User: I have a nanobody designed against a pyridoxamine 5'-phosphate oxidase family protein from Sporomusaceae, possibly just one domain of it. How does the starting design sit?

Target: MTVLDPEIVEAVNQFGKIGILATADAKGQPNEAYFGTAGILPDGSFSVALGDSRTLKNLQENPKAAYLVLGEAPVTFATTGWRLYLRVRAIQKDGELLASIREKVAEKAGAAAAAQLQAAVLLDVTEVRTLIDGTV

Starting nanobody: QVQLVESGGGLVQAGGSLRLSCAASGFTDIIYYMAWYRQAPGKEREWVAAIYIVGGVTKYADSVKGRFTISRDNAKNTVYLQMNSLKPEDTAVYYCYVYSEDKYWGQGTQVTVSA

Predicted complex (target, then binder):
Amino acid sequence: MTVLDPEIVEAVNQFGKIGILATADAKGQPNEAYFGTAGILPDGSFSVALGDSRTLKNLQENPKAAYLVLGEAPVTFATTGWRLYLRVRAIQKDGELLASIREKVAEKAGAAAAAQLQAAVLLDVTEVRTLIDGTV
Amino acid sequence: QVQLVESGGGLVQAGGSLRLSCAASGFTDIIYYMAWYRQAPGKEREWVAAIYIVGGVTKYADSVKGRFTISRDNAKNTVYLQMNSLKPEDTAVYYCYVYSEDKYWGQGTQVTVSA
């Protein structure tokens, strides 16, 4: 279990952040999508709420994912950001986590947007790298 | 309503010690972590130390590792910063910070370290 630095937690949890979730199907075909519902929970877990989507299908087939979050825009070579490597722990199509995320989305974006969310995915953070990192 | 009250700042000679306290009250949402930041004159506010409420994990800025210790009273939502081996460059206003559903700042307490 990786305990994240405060600035990383806050970047992921910032409303309006630039964050991209990378997933792949069982055969390794990658997909990327923008997710504003991503967040770090108080215990350090990563969560995201999804509708019916290629991302959700991929996470059901392949538990590995990665999340790129930027600390600011516009992006320069001085921009801070992070890559979080993730592994699916649970996919929940009902329950308290999904209900909580739907409630927040309904407040910010309306009931129709919240209704699109079909699952909450709980993921473990397995590794963190900086936005730009030349190592393997 | 949320309140953060810092105390324990003051004037101390280099090599000395101080202990800061921050009492947090009025939170209705789960607290992720409590932290200390500091701001020296003419500089940007910088993170010093944090303690995560779940699991009690502590983290420190490199400039204070081995000299400062963050801790909390589990019963009271009070966080402490024990500052040892103080240097003139530690002179700053120290701010209590709580991360919950939102970001909350105390009013700050002055720490002055004389040569």

Expert: All structures and outcomes here are computed predictions, with no binding measurements behind them. Residues are numbered sequentially along each chain, not by an antibody scheme.

The nanobody covers the target's N-terminal loop (V3 to D5), the following helix (P6, V9, E10, N13) and a strand and loop from I40 to D43. Its CDR1 spans the helix and the P42 region, while CDR2 meets both target loops and framework W47 rests on target P6. In CDR3, Y97, Y99 and K103 gather around target E10, and E101 forms a salt bridge with target K104.

User: Binder V57 touches target V3, while binder Y99 lies against target V9 and E10 and hydrogen-bonds to N13. If we swap in V57T/Y99W, is the predicted hold any different?

Expert: Yes, it is predicted to lose hold, so the start remains the best design so far. The variant has no reliable placement on the target. Threonine adds polarity beside a hydrophobic side chain, and tryptophan may be too bulky against the helix, but either replacement could be responsible.

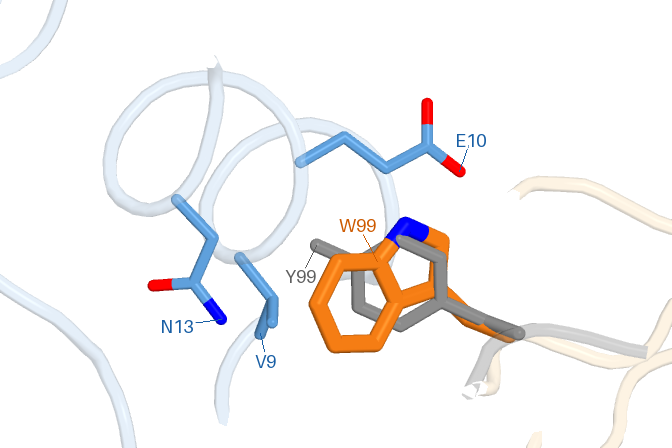
Y99W beside target V9, E10 and N13, with the old side chain gray, the new one orange and target residues blue. Here and below, any dashes link polar atoms that lie close in one sampled model; the text follows the consensus of the predictions, so the two can differ.

User: Binder Y52 contacts target V3 and hydrogen-bonds to the backbone of L4. How would you categorise Y52F: predicted to enhance affinity, reduce it or leave it alone?

Expert: Affinity-reducing in the prediction, and it is dropped. The complex becomes too uncertain to read contacts from. Phenylalanine lacks only the hydroxyl, which suggests that the bond to target L4 matters in this starting design.

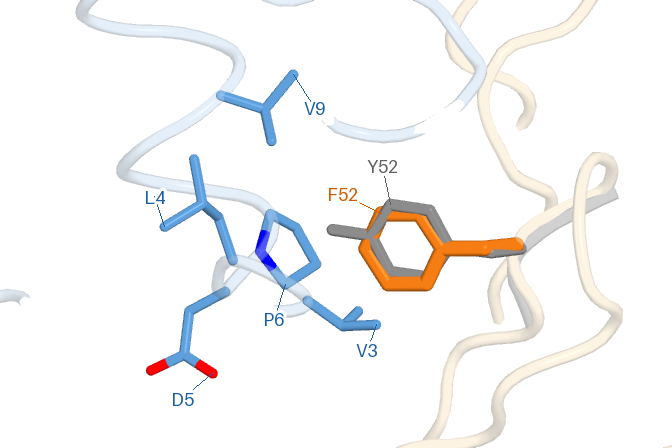
Y52F with target V3, L4, D5, P6 and V9.

User: Binder Y97 leans on target E10 and hydrogen-bonds to it. Tell me if Y97N compromises predicted binding.

Expert: Yes, predicted binding is compromised, and Y97 stays. No dependable pose emerges. Asparagine can donate hydrogen bonds too, but it is much shorter and probably cannot reach the glutamate or replace the ring's surface.

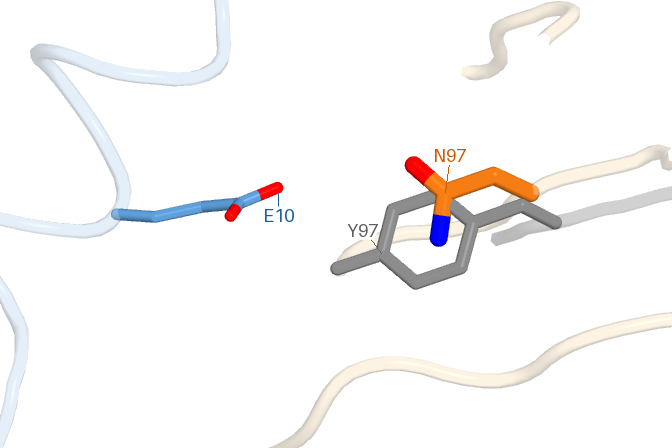
Y97N beside target E10.

User: Binder Y32 hydrogen-bonds to the backbone of target I40 and touches L41 and P42. With Y32R/V57T/Y97N, which also alters the contacts with target V3 and E10, would you predict a stronger or weaker binder?

Expert: Weaker, as modelled, with no trustworthy pose, so the start still leads. Y97N is unfavorable alone and may be explanation enough. Arginine could also suit this nonpolar stretch poorly, but its effect isn't isolated.

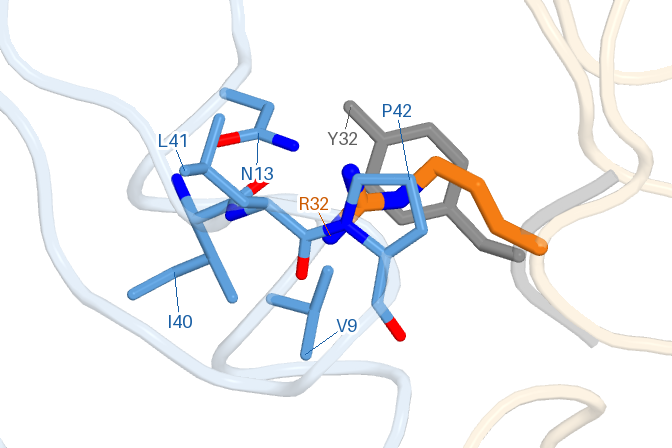
Y32R laid onto the earlier design's pose, near target V9, N13, I40, L41 and P42.

User: Binder Y33 sits against target P6, V9 and E10, hydrogen-bonding to the P6 backbone and to E10. Would you expect Y33F to help engage the target?

Expert: Yes, it is predicted to help, and this becomes the best design so far. F33 touches the same residues without the hydrogen bonds. The bonds from binder Y32 to target I40 and from binder Y99 to target N13 also disappear. Proline and valine offer a hydrophobic surface, so burying a hydroxyl here may cost more than its bonds repay.

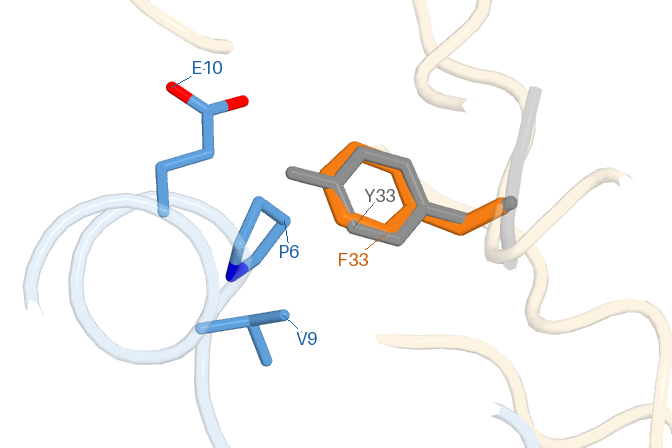
Y33F with target P6, V9 and E10.

User: Binder A50 touches target P6. Would A50L bind any differently from the best design so far, by prediction?

Expert: Yes, it is expected to bind more strongly, and L50 is carried forward with F33. Leucine also meets target P6, and probably fills the space beside the proline ring better than a methyl group does. The gain comes even though binder F33 slips off target E10 and binder K59 makes less contact with target L4 and D5.

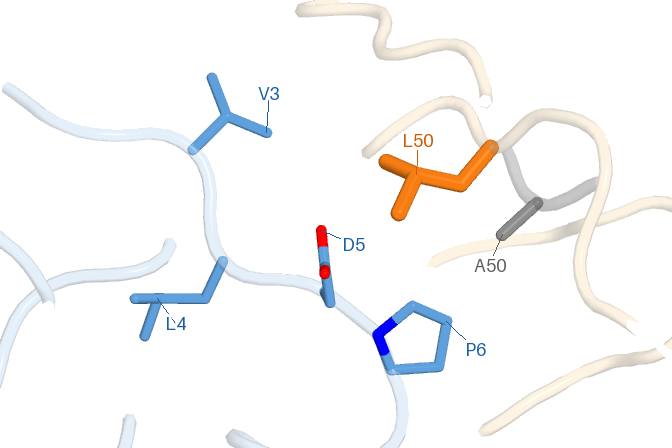
A50L with target V3, L4, D5 and P6.

User: Binder L50 now rests on target P6, while binder Y97 hydrogen-bonds to target E10 and binder K103 forms a salt bridge with it. If we swap in L50Y/Y97H/K103R, does the modelled hold change?

Expert: Yes, the modelled hold is far weaker, and none of these is kept. The binder has no convincing placement. Tyrosine may crowd target P6, histidine may fall short of E10, and arginine keeps the charge but changes its geometry. Their effects can't be separated.

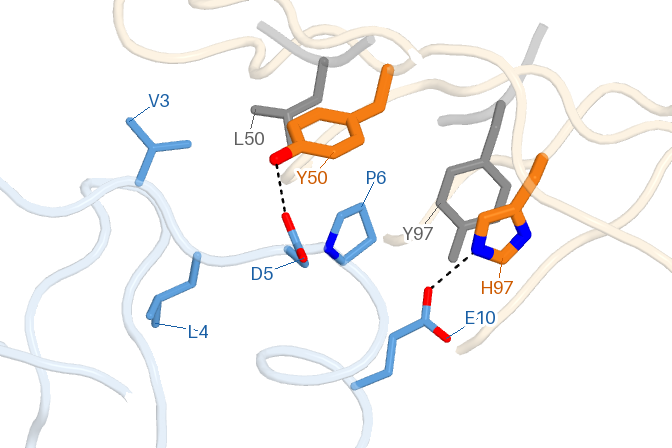
L50Y/Y97H with target V3, L4, D5, P6 and E10.

User: Binder Y99 still lies along target V9 and E10. Categorise the predicted effect of Y99R on affinity.

Expert: Strongly affinity-reducing in the prediction, so Y99 stays. The pose is left unresolved. A positive charge near target E10 sounds attractive, but binder K103 already supplies one, and a flexible arginine probably covers target V9 less well than a flat ring.

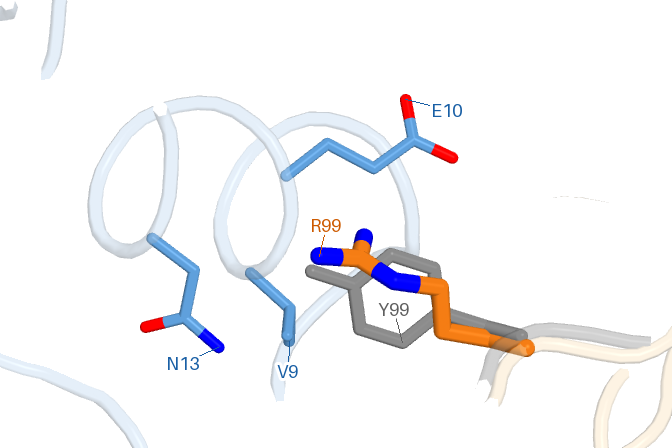
Y99R laid onto the earlier design's pose, beside target V9, E10 and N13.

User: Binder F33 contacts target P6 and V9, and binder V57 contacts target V3. Tell me if F33M/V57P is expected to compromise binding.

Expert: It isn't; predicted binding strengthens, making this the best design so far. M33 keeps both contacts, while P57 only grazes target M1, V3 and D43. Binder Y32 gains contact with target I40, binder W47 with target D5 and binder Y52 with target V9, though binder I30 leaves target P42. Flexible methionine may let its neighbors settle closer, and proline may stiffen CDR2, but this design alone can't divide the credit.

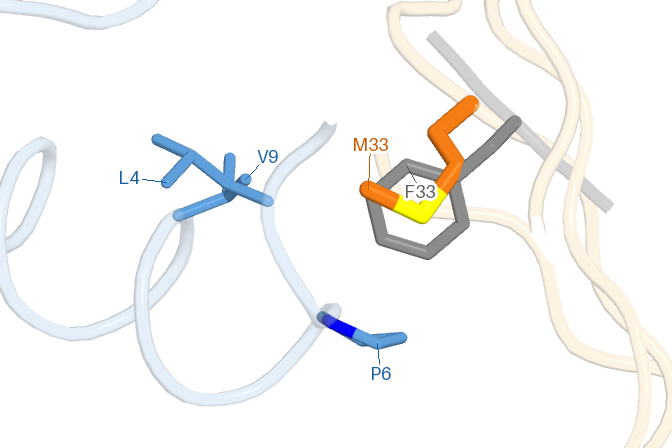
F33M with target L4, P6 and V9.

User: Suppose P57 stays and binder M33, against target P6 and V9, reverts. Would you call M33F a stronger or weaker binder in the prediction?

Expert: Weaker in the prediction, so M33 stays. F33 touches the same residues, but the new contacts of binder Y32, W47 and Y52 vanish. Binder I30 returns to target P42, and binder Y99 regains its bond to target N13. Methionine therefore contributes in this setting, probably by letting the surrounding side chains fit more closely.

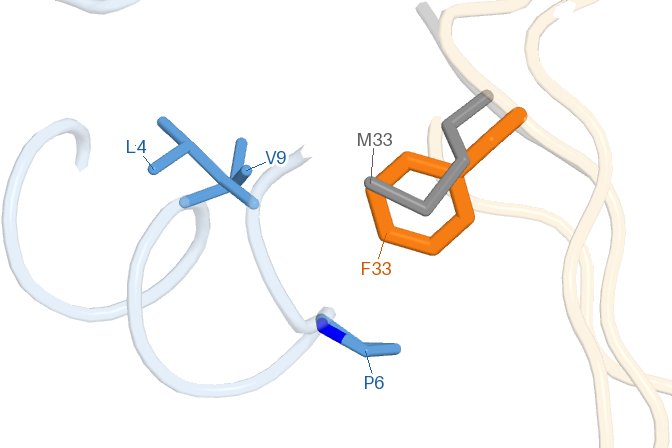
M33F with target L4, P6 and V9.

User: Binder I31 brushes target P42. Binder Y52 contacts target V3, V9 and P42 to G44 and bonds to the L4 backbone, while binder Y97 touches target P6 and bonds to E10. Would you expect I31T/Y52R/Y97F to help?

Expert: No, it is predicted to hinder engagement severely, and all are discarded. No credible pose is found. Arginine would put a charge in a largely nonpolar site, and phenylalanine cannot hydrogen-bond to target E10. Both are plausible causes, though neither is isolated.

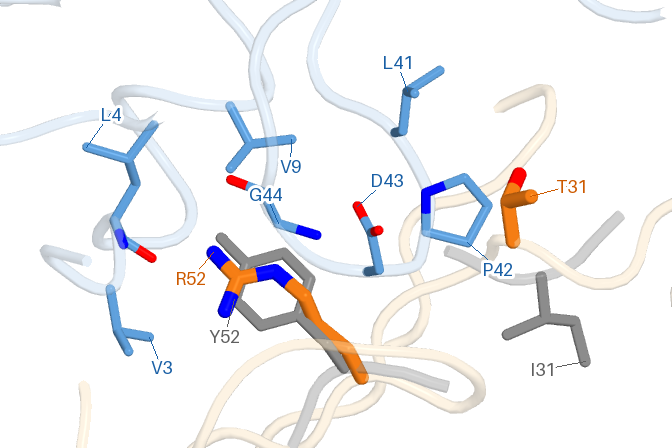
Y52R/I31T laid onto the earlier design's pose, with target V3, L4, V9 and L41 to G44.

User: Binder Y32 lies against target I40, L41 and P42, and binder I31 and Y52 sit as just described. Would I31V/Y32V/Y52F change predicted binding from the best design so far?

Expert: Yes, it is predicted to bind more strongly, and all three are carried forward. V31 still skims target P42, and V32 only lightly meets target V9, N13 and I40 to P42. F52 loses the bond to target L4 but keeps its other contacts and adds target I40.

Y52F is unfavorable in the starting design, so its surroundings seem to matter. With smaller side chains at binder positions 32 and 33, the ring may fit well enough to do without its hydroxyl, although no single replacement can be credited.

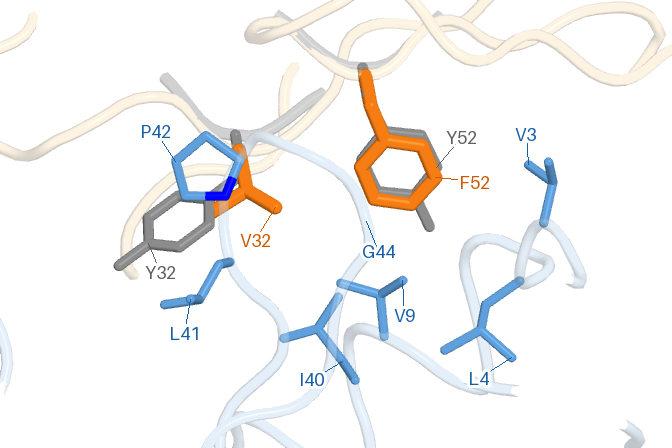
Y52F/Y32V with target V3, L4, V9, I40, L41, P42 and G44.

User: Binder M33 still touches target P6 and V9. If we swap in M33F in this setting, is the predicted hold any different?

Expert: Not really; the predicted hold is about the same, and M33 is retained. F33 keeps both contacts. Binder L50 gains target D5, while binder Y37 and Y97 lose target P6. Methionine's advantage seems to depend on its neighbors, and the smaller ones may now leave room for a ring.

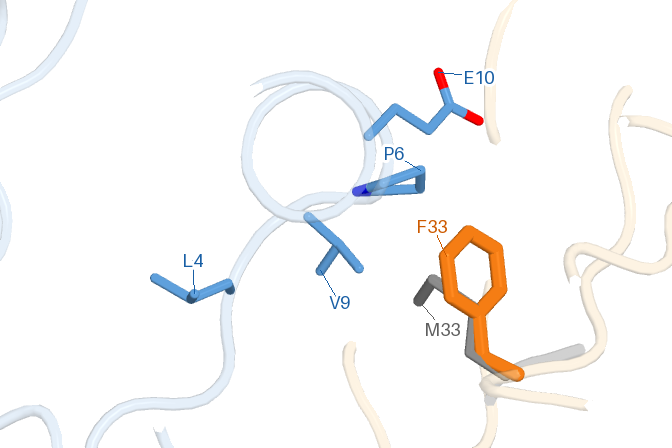
M33F with target L4, P6, V9 and E10.

User: Binder K59 touches target V3, hydrogen-bonds to its backbone and forms a salt bridge with target D5. Which predicted affinity category does K59L fall into?

Expert: Affinity-reducing, by a large predicted margin, so K59 stays. The binder's position becomes uncertain. Leucine could supply hydrophobic contact but neither polar interaction, suggesting that lysine's charged tip anchors the target's N-terminal loop.

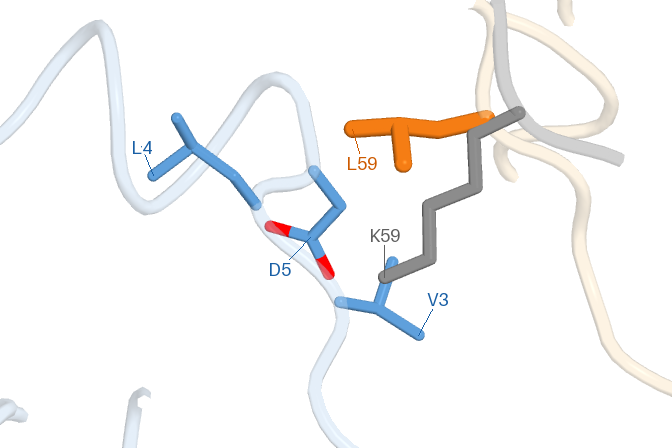
K59L with target V3, L4 and D5.

User: Binder I53 makes a backbone-to-backbone hydrogen bond with target P42. Tell me if I53W compromises modelled binding.

Expert: No, modelled binding is intact and about equal, so I53 is kept. W53 makes the same bond, and binder I30 regains contact with target P42. This position appears to work through its main chain, leaving a larger side chain little to add.

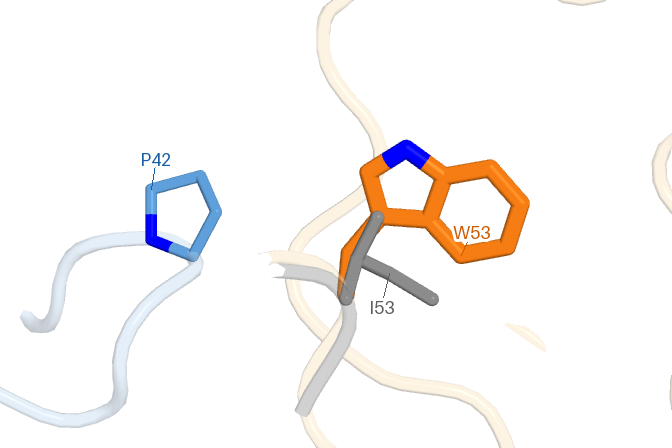
I53W beside target P42.

User: Which design is best overall?

Expert: The one carrying I31V/Y32V/Y33M/A50L/Y52F/V57P. It is predicted to bind far better than the start, and its modelled interface is confident.

Final nanobody: QVQLVESGGGLVQAGGSLRLSCAASGFTDIVVMMAWYRQAPGKEREWVALIFIVGGPTKYADSVKGRFTISRDNAKNTVYLQMNSLKPEDTAVYYCYVYSEDKYWGQGTQVTVSA

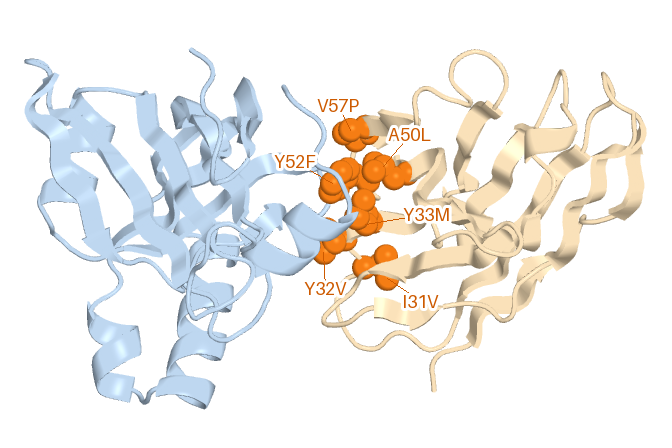
The whole final complex, with the target pale blue, the binder pale orange and side chains that differ from the start as orange spheres.

User: What does this target want from a binder?

Expert: The predictions favor a hydrophobic center around target P6 and V9: methionine at binder position 33, or phenylalanine in some settings, and leucine at 50, supported by framework Y37 and W47. They favor an aromatic ring at binder 52, spanning target V3, V9 and the I40 to G44 region, with phenylalanine favored only alongside other replacements. Binder 53 and 54 hold target P42 through backbone bonds, and 53 tolerates a larger side chain.

Around that center, they favor keeping binder K59 for target V3 and D5, binder Y97 for its bond to target E10, and binder Y99 along the helix. Binder K103 also meets target E10, and binder E101 pairs with target K104.

They disfavor leucine at binder 59, asparagine at 97 and arginine at 99. Arginine at 32 or 52 and tyrosine at 50 are suspect, but appear only in combinations. A replacement's predicted value can shift with its neighbors, so it is worth retesting when they change.